Student: The target is an ESAT-6-like protein, with this sequence: MSGGVLGVSPEELQRVSRLVTATAGGLATELDALDAEVSRFVGSGWSGGSASAFTTRWFQWYEGAKLVHQGLAQMGSLLASTGDAFVGQDAATAANVNAADGM

The starting design is a 91-residue minibinder: MRKLANFLLEKAAEYSLDDVDEAVDELVEELNKIPGDKLLSKREQRRILREGMKKFLSQDPAFLEVVADYRAGKLTTEEAKKKLDEIEAAQ

Backbone model:
């Protein structure tokens, strides 16, 4: 018996998918704002080896954070695909029953 | 739930590459405050997030502490630059 997926409704999966996707979108927005703030900080007349080293390390951190964001987006997508499969299958079954009954 | 970018900055300042699994566990616990994260197993959540966390923690964390303090309003721009200059000089 495959547990987990069969223990939740397709509607709950879709609702959770939207919430996780919104959380991922929020992180992306926060990261963009943070990067803009850091760019302004670097551009404020700071120069030399320290500024260059910081900029390089910041970019590497930012890329790592973007991978975390991609993981969250992947989770939201995975939940949506699972929910869509359940909803589509239930809808097809319901349509067949309704067509037979409607006669 | 607090902003995830601030959470990531704080964890990067606290953890090193040797702590990847602990940092991933803390992120997973934060996400499980959202109802949907309970529907994916924690093992699957760890697997999905681990690569990003590894790259994230592979950086020297000292500069990230300065960035976090600057964002929190604990440092002025000039204080943050001075601390970052000191960090680079010590390396």
């Amino acid at each position: 018996m495959s547990g987990g997926v069969l223990g939740v409704s397709p509607e709950e999966l879709q609702r959770v998918s939207r919430l996780v996707t919104a959380t991922a979108g929020g992180l992306a927005t926060e990261l963009d704002a943070l990067d803009a703030e850091v760019s302004r900080f670097v551009g404020s007349g700071w120069s030399g080896g320290s500024a260059s080293a910081f900029t390089t390390r910041w970019f590497q951190w930012y890329e790592g954070a973007k991978l975390v964001h991609q993981g969250l987006a992947q989770m939201g997508s995975l939940l949506a695909s699972t929910g869509d499969a359940f909803v589509g299958q239930d809808a097809a079954t319901a349509a067949n029953v309704n067509a037979a009954d409607g006669m | 739930m607090r902003k995830l970018a601030n959470f990531l900055l704080e964890k990067a300042a606290e953890y090193s590459l040797d702590d990847v699994d602990e940092a991933v566990d803390e992120l997973v616990e934060e996400l499980n405050k959202i109802p949907g994260d309970k529907l994916l197993s924690k093992r699957e959540q760890r697997r999905i997030l681990r690569e990003g966390m590894k790259k994230f923690l592979s950086q020297d964390p000292a500069f990230l502490e300065v960035v976090a303090d600057y964002r929190a309003g604990k440092l002025t721009t000039e204080e943050a630059k001075k601390k970052l200059d000191e960090i680079e000089a010590a390396q």

What site does it cover?

Tutor: A mostly helical surface, with aliphatic side chains, aromatics such as Phe41, Trp58 and Trp61, and charged residues including Glu30, Glu37 and Arg57. Every structure here, and every gain, loss or lack of change, is computed rather than measured.

Student: What does the binder mutation Leu9Ala do?

Tutor: Leu9, in helix 1, rests against the target's Trp61. Predicted affinity falls with alanine. No reliable pose emerges, so I can only infer that a methyl group is too short to cover the ring. The starting design remains our template, the best so far, on which candidates are built.

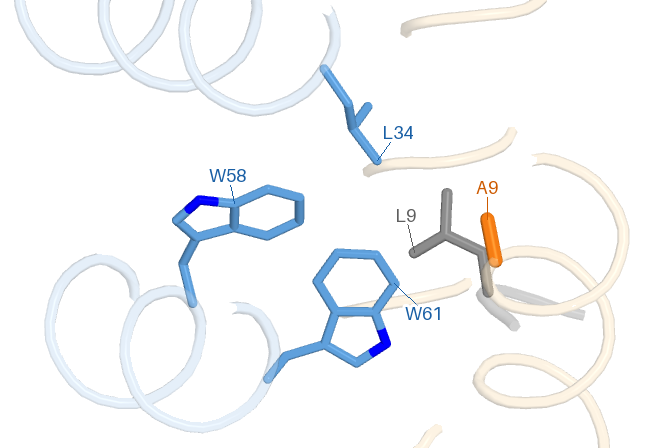
Leu9Ala, with the old side chain gray, the new one orange, and target Leu34, Trp58 and Trp61 blue. These views use one predicted model apiece and draw its polar contacts as dashes; the discussion ignores those that don't recur across predictions.

Student: How about Lys3Gly + Leu64Phe?

Tutor: Loop residue Lys3 lies against target Glu30, and Leu64 in helix 4 meets target Trp58 and Trp61. This candidate is more likely to bind, by the model, and becomes the template. Gly3 hardly reaches Glu30, while Phe64 keeps both tryptophans and adds target Arg57. A broad ring may suit that aromatic patch, though this pair alone cannot assign credit.

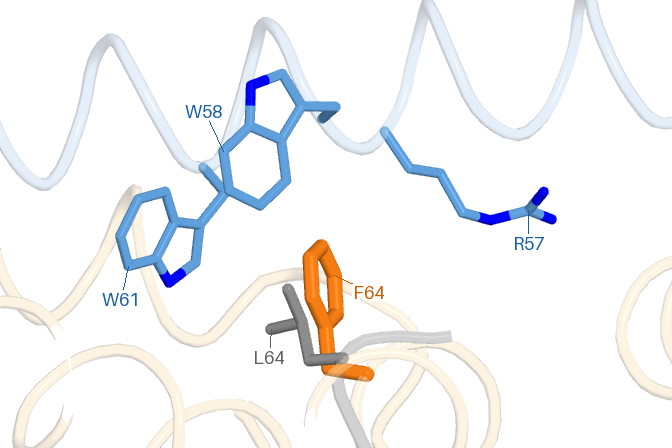
Leu64Phe beside target Arg57, Trp58 and Trp61.

Student: What happens with Phe56Arg?

Tutor: Phe56, in helix 3, covers target Trp61 and Gly64. Arginine is expected to reduce affinity. It contacts target Gln60, Glu63 and Gly64 but leaves Trp61, suggesting that polar neighbours cannot replace the nonpolar packing.

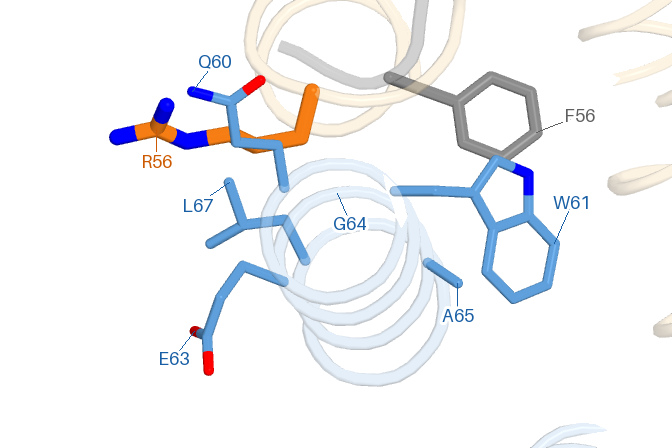
Phe56Arg among target Gln60, Trp61, Glu63 and Gly64.

Student: And Phe64Leu, restoring the starting residue?

Tutor: Phe64 spans target Arg57, Trp58 and Trp61. With leucine back, predicted affinity falls, and of those three only Trp61 stays in contact. Because the binder keeps Gly3, this isolates a benefit of phenylalanine, probably its wider packing surface.

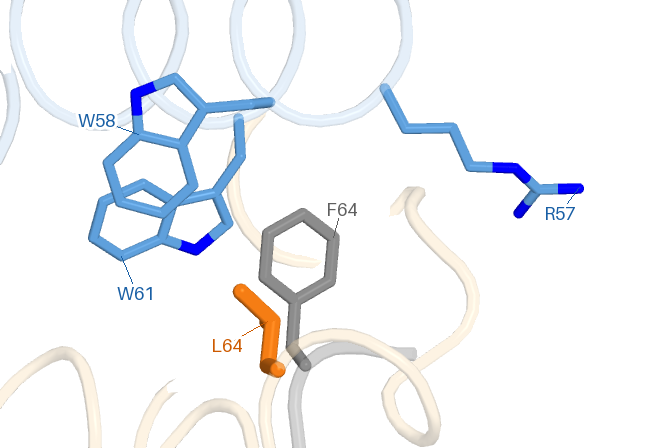
Phe64Leu next to target Arg57, Trp58 and Trp61.

Student: What about Ala5Tyr + Phe64Trp?

Tutor: Ala5 in helix 1 touches target Glu30 and hydrogen-bonds to it through the backbone, while Phe64 sits on the target's tryptophan pair and Arg57. The candidate is far less likely to bind, by the model, and has no dependable pose. Either larger ring might crowd the interface, but their effects cannot be separated.

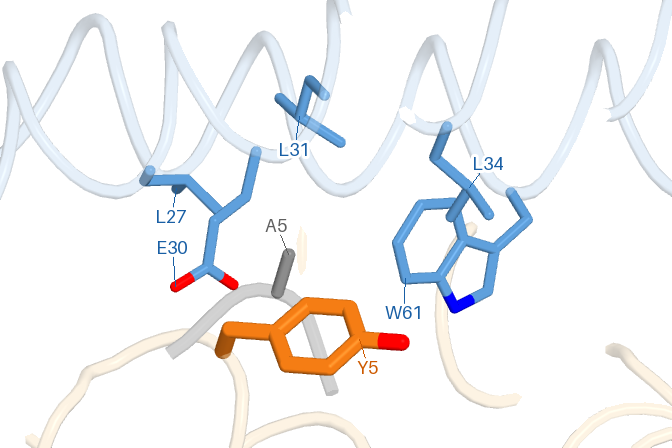
Ala5Tyr with target Leu27, Glu30, Leu31, Leu34 and Trp61.

Student: How does Gly3Arg + Lys81Ser fare?

Tutor: Gly3 only grazes target Glu30. Lys81, in helix 5, lies along target Phe41 and Trp46 and hydrogen-bonds to the side chain and backbone of target Ser44. Predicted affinity falls. Arg3 reaches Glu30, but Ser81 retains only Trp46, so shortening that side chain plausibly costs more than arginine adds.

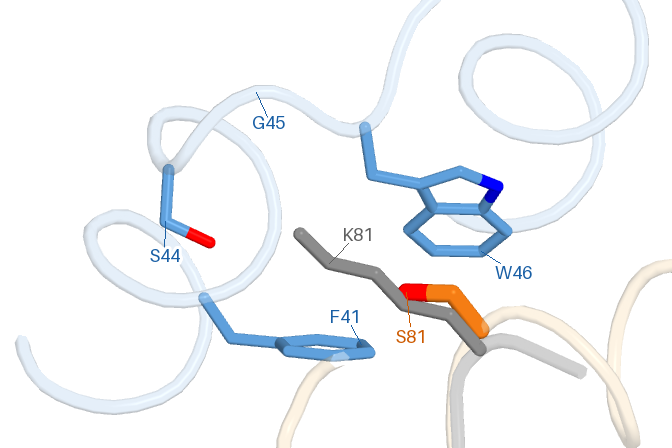
Lys81Ser near target Phe41, Ser44, Gly45 and Trp46.

Student: And Ile34Trp + Ala80Phe?

Tutor: Ile34, in a loop, touches target Leu19 and Val20, and Ala80 in helix 5 touches target Phe41. Together the mutations are expected to reduce affinity. On the target, Trp34 reaches Val16, Val20, Met75 and Leu79, and Phe80 adds Trp46 and Phe54. However, binder Lys81 loses its contacts with target Phe41 and the Ser44 backbone. The extra bulk may displace useful neighbours.

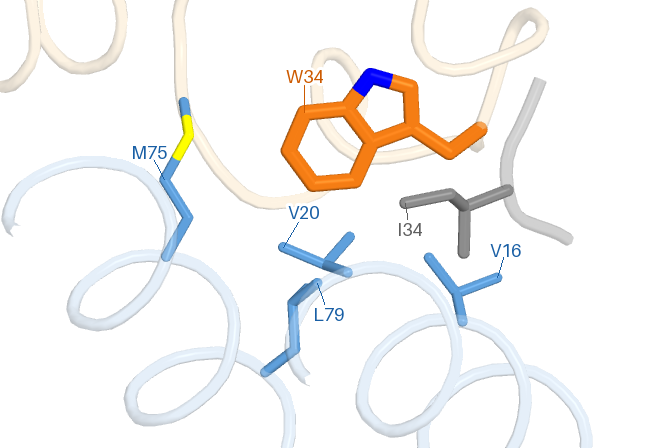
Ile34Trp with target Val16, Val20, Met75 and Leu79, the old binder overlaid on the new pose.

Student: What does Phe63Tyr do?

Tutor: Phe63, in helix 4, leans on target Phe54 and Arg57. Predicted affinity rises, and Tyr63 joins the template. It keeps the same partners, so the contacts don't clearly explain the gain. Perhaps the hydroxyl suits the polar surroundings of the arginine while the ring preserves the packing.

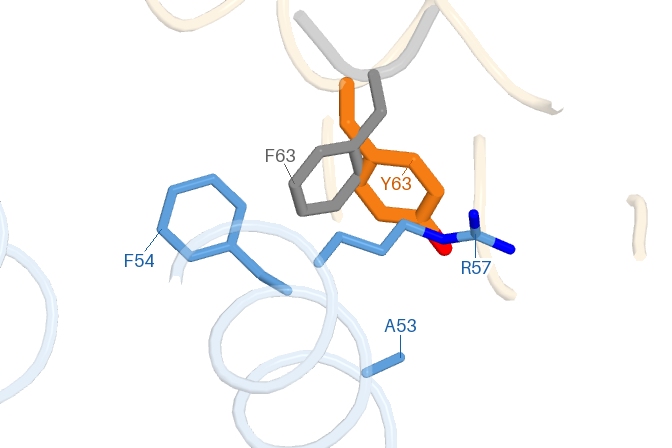
Phe63Tyr beside target Ala53, Phe54 and Arg57.

Student: How about Phe56Ile + Lys81His?

Tutor: In this template, Phe56 contacts target Trp61, Gly64 and Val68, and Lys81 engages target Phe41, Ser44 and Trp46. The pair is expected to enhance affinity greatly, and both mutations are carried forward. Ile56 keeps Trp61 and Gly64 and trades Val68 for target Ala65. His81 keeps both aromatics and hydrogen-bonds to the Phe41 backbone instead of Ser44.

Isoleucine may fit more snugly where glycine and alanine leave the target helix exposed, and histidine offers a flat ring that can also hydrogen-bond. Binder helix 1 gains contacts too, including Leu9 with target Trp58. Neither mutation can be credited alone.

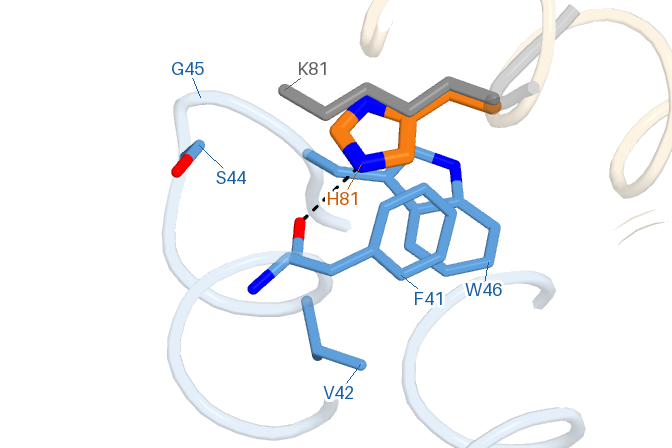
Lys81His among target Phe41, Val42, Ser44, Gly45 and Trp46.

Student: What comes of Leu9Tyr + Leu27Met?

Tutor: Leu9 sits against target Trp58 and Trp61, and the binder's Leu27, in helix 2, against target Val68. Predicted affinity falls sharply. Both replacements keep those partners, and Met27 adds target Leu72, so their own contacts don't explain it. Binder Gln59 does lose its hydrogen bond to target Arg57, possibly reflecting a disturbed fit.

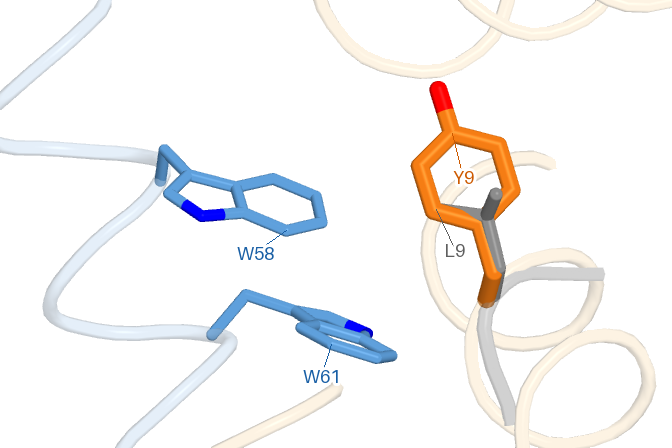
Leu9Tyr against target Trp58 and Trp61.

Student: And Leu8Arg + Thr77Trp?

Tutor: Leu8, in helix 1, nestles among target Leu27, Trp61, Ala65 and Val68, and Thr77 in helix 5 touches target Phe41. By the model, this candidate is much less likely to bind. Its placement is uncertain. Burying a charge in a nonpolar pocket is probably costly, and the tryptophan may also lack room.

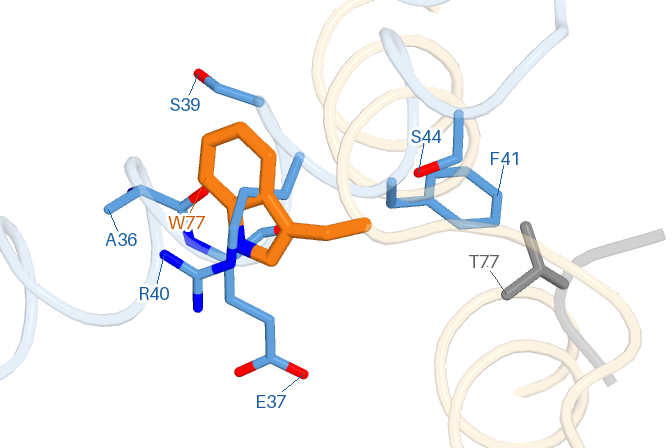
Thr77Trp near target Glu37, Arg40, Phe41 and Ser44, the variant overlaid on the earlier design's pose.

Student: What about Phe64Asp?

Tutor: Phe64 now rests on target Trp58 and Trp61. Aspartate is expected to reduce affinity. It leaves both rings and merely brushes target Thr56. As with leucine, the likely problem is lost packing surface, here with a charge added.

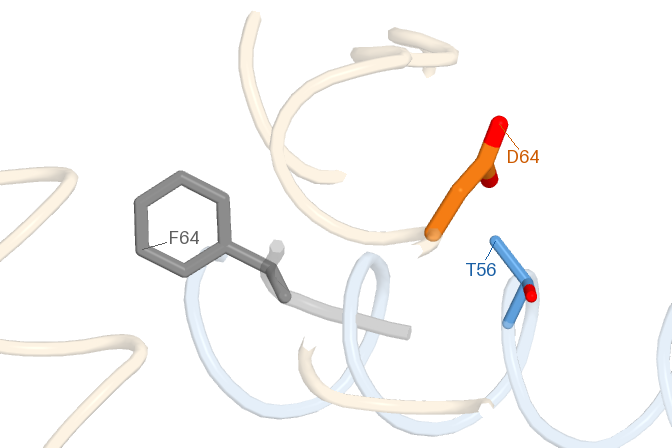
Phe64Asp with target Thr56, the old binder superimposed on the new pose.

Student: How does Ala5Leu + His81Phe compare?

Tutor: Ala5 contacts target Glu30 and Leu31, while His81 meets target Phe41 and Trp46. Predicted affinity falls steeply. Leu5 additionally reaches target Leu27, Leu34 and Trp61, but binder Leu4 loses its backbone hydrogen bond to Glu30. Phe81 keeps the aromatic packing but cannot make histidine's hydrogen bond. Added nonpolar contact seems a poor trade for those bonds.

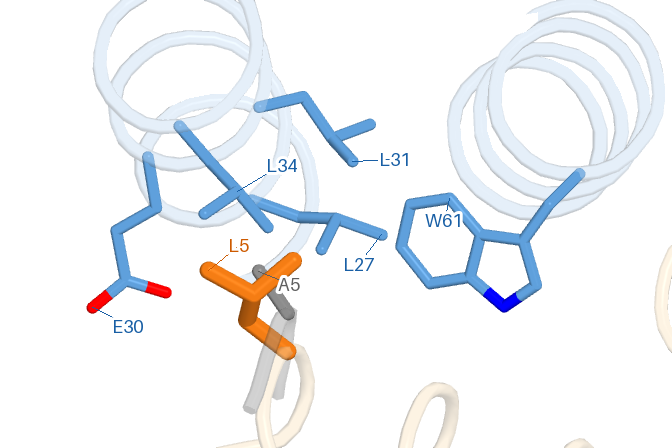
Ala5Leu among target Leu27, Glu30, Leu31, Leu34 and Trp61.

Student: And Arg71Ser + Thr77Ile?

Tutor: Arg71, in helix 4, lies against target Leu34 and forms a salt bridge with target Glu37. Thr77 borders target Phe41. These mutations are expected to reduce affinity substantially. Ile77 keeps Phe41, whereas Ser71 loses the bridge and scarcely reaches Leu34. That makes serine the likelier cause, though it isn't isolated.

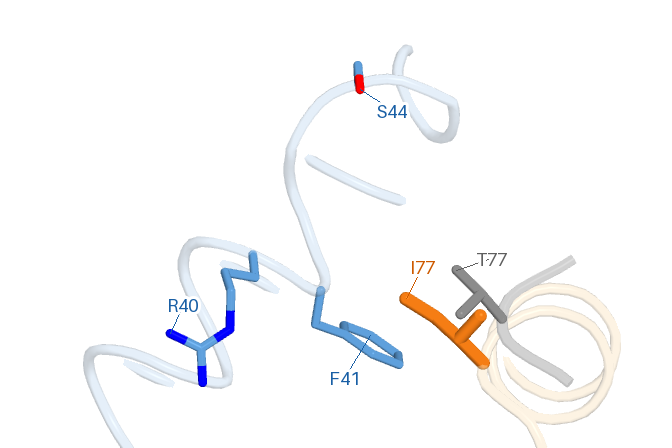
Thr77Ile beside target Arg40, Phe41 and Ser44.

Student: What happens with Ala12Leu + Gln91Asp?

Tutor: Ala12 in helix 1 just skims target Trp61, and the terminal Gln91 has only marginal contact with target Arg57. The candidate is less likely to bind, by the model. Asp91 forms no salt bridge. Leu12 settles against Trp61, but binder Leu8 loses its backbone hydrogen bond to that residue, so the larger side chain may nudge helix 1 aside.

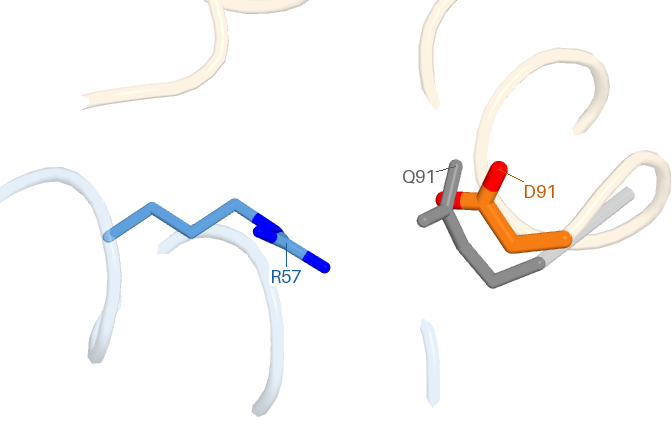
Gln91Asp near target Arg57.

Student: How about Gly3Ser + Arg71Glu?

Tutor: Gly3 sits at the fringe of target Glu30, and Arg71 pairs with target Glu37 while touching target Leu34. Predicted affinity falls a long way. Ser3 hydrogen-bonds to Glu30 and Glu71 keeps Leu34, but its negative charge now lies near Glu37, and the binder shifts. Repulsion in place of a salt bridge probably outweighs the new bond.

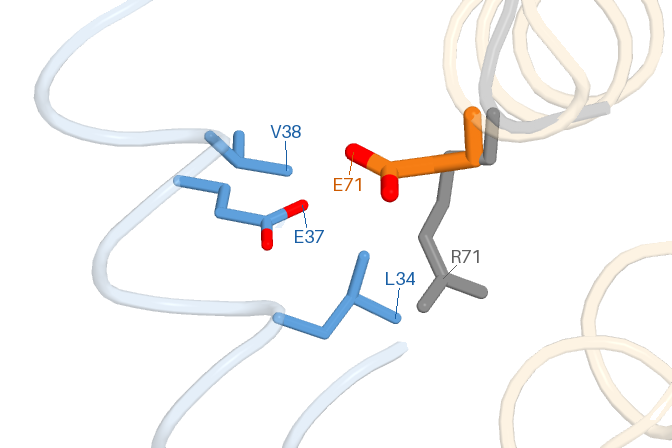
Arg71Glu with target Leu34, Glu37 and Val38, the old binder overlaid on the new pose.

Student: Which design ranks highest overall?

Tutor: The one carrying Lys3Gly + Phe56Ile + Phe63Tyr + Leu64Phe + Lys81His, with predicted affinity far above the start and a confidently modelled interface: MRGLANFLLEKAAEYSLDDVDEAVDELVEELNKIPGDKLLSKREQRRILREGMKKILSQDPAYFEVVADYRAGKLTTEEAHKKLDEIEAAQ

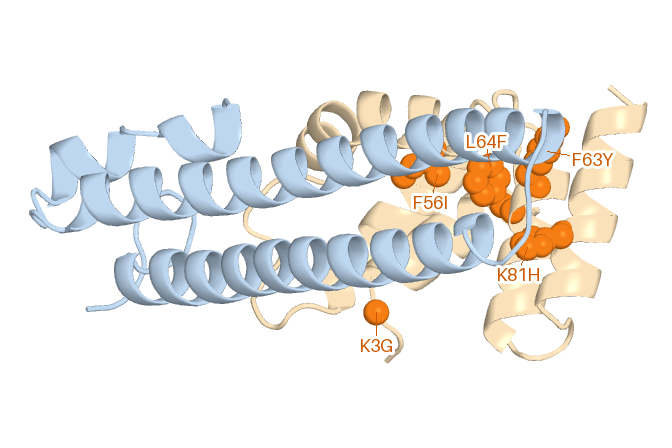
The final complex, target pale blue and binder pale orange, with side chains that differ from the start as orange spheres.

Student: So what does this target want from a binder?

Tutor: The predictions favor closely fitted nonpolar side chains around target Trp58 and Trp61: leucines at binder positions 8 and 9, phenylalanine at 64, and isoleucine at 56, whose support comes jointly with histidine at 81. That histidine packs and hydrogen-bonds at target Phe41. They also favor binder Tyr63 beside target Arg57, binder Arg71 opposite target Glu37, and a small residue at binder position 5, where the backbone bonds to target Glu30.

They argue against charges at binder positions 8, 56 and 64, an acid at 71, and extra bulk in helix 1 or at 34 and 80, although much of that evidence comes from paired mutations. A side chain that touches more of the target can still accompany lower predicted affinity, so check what its neighbours lose.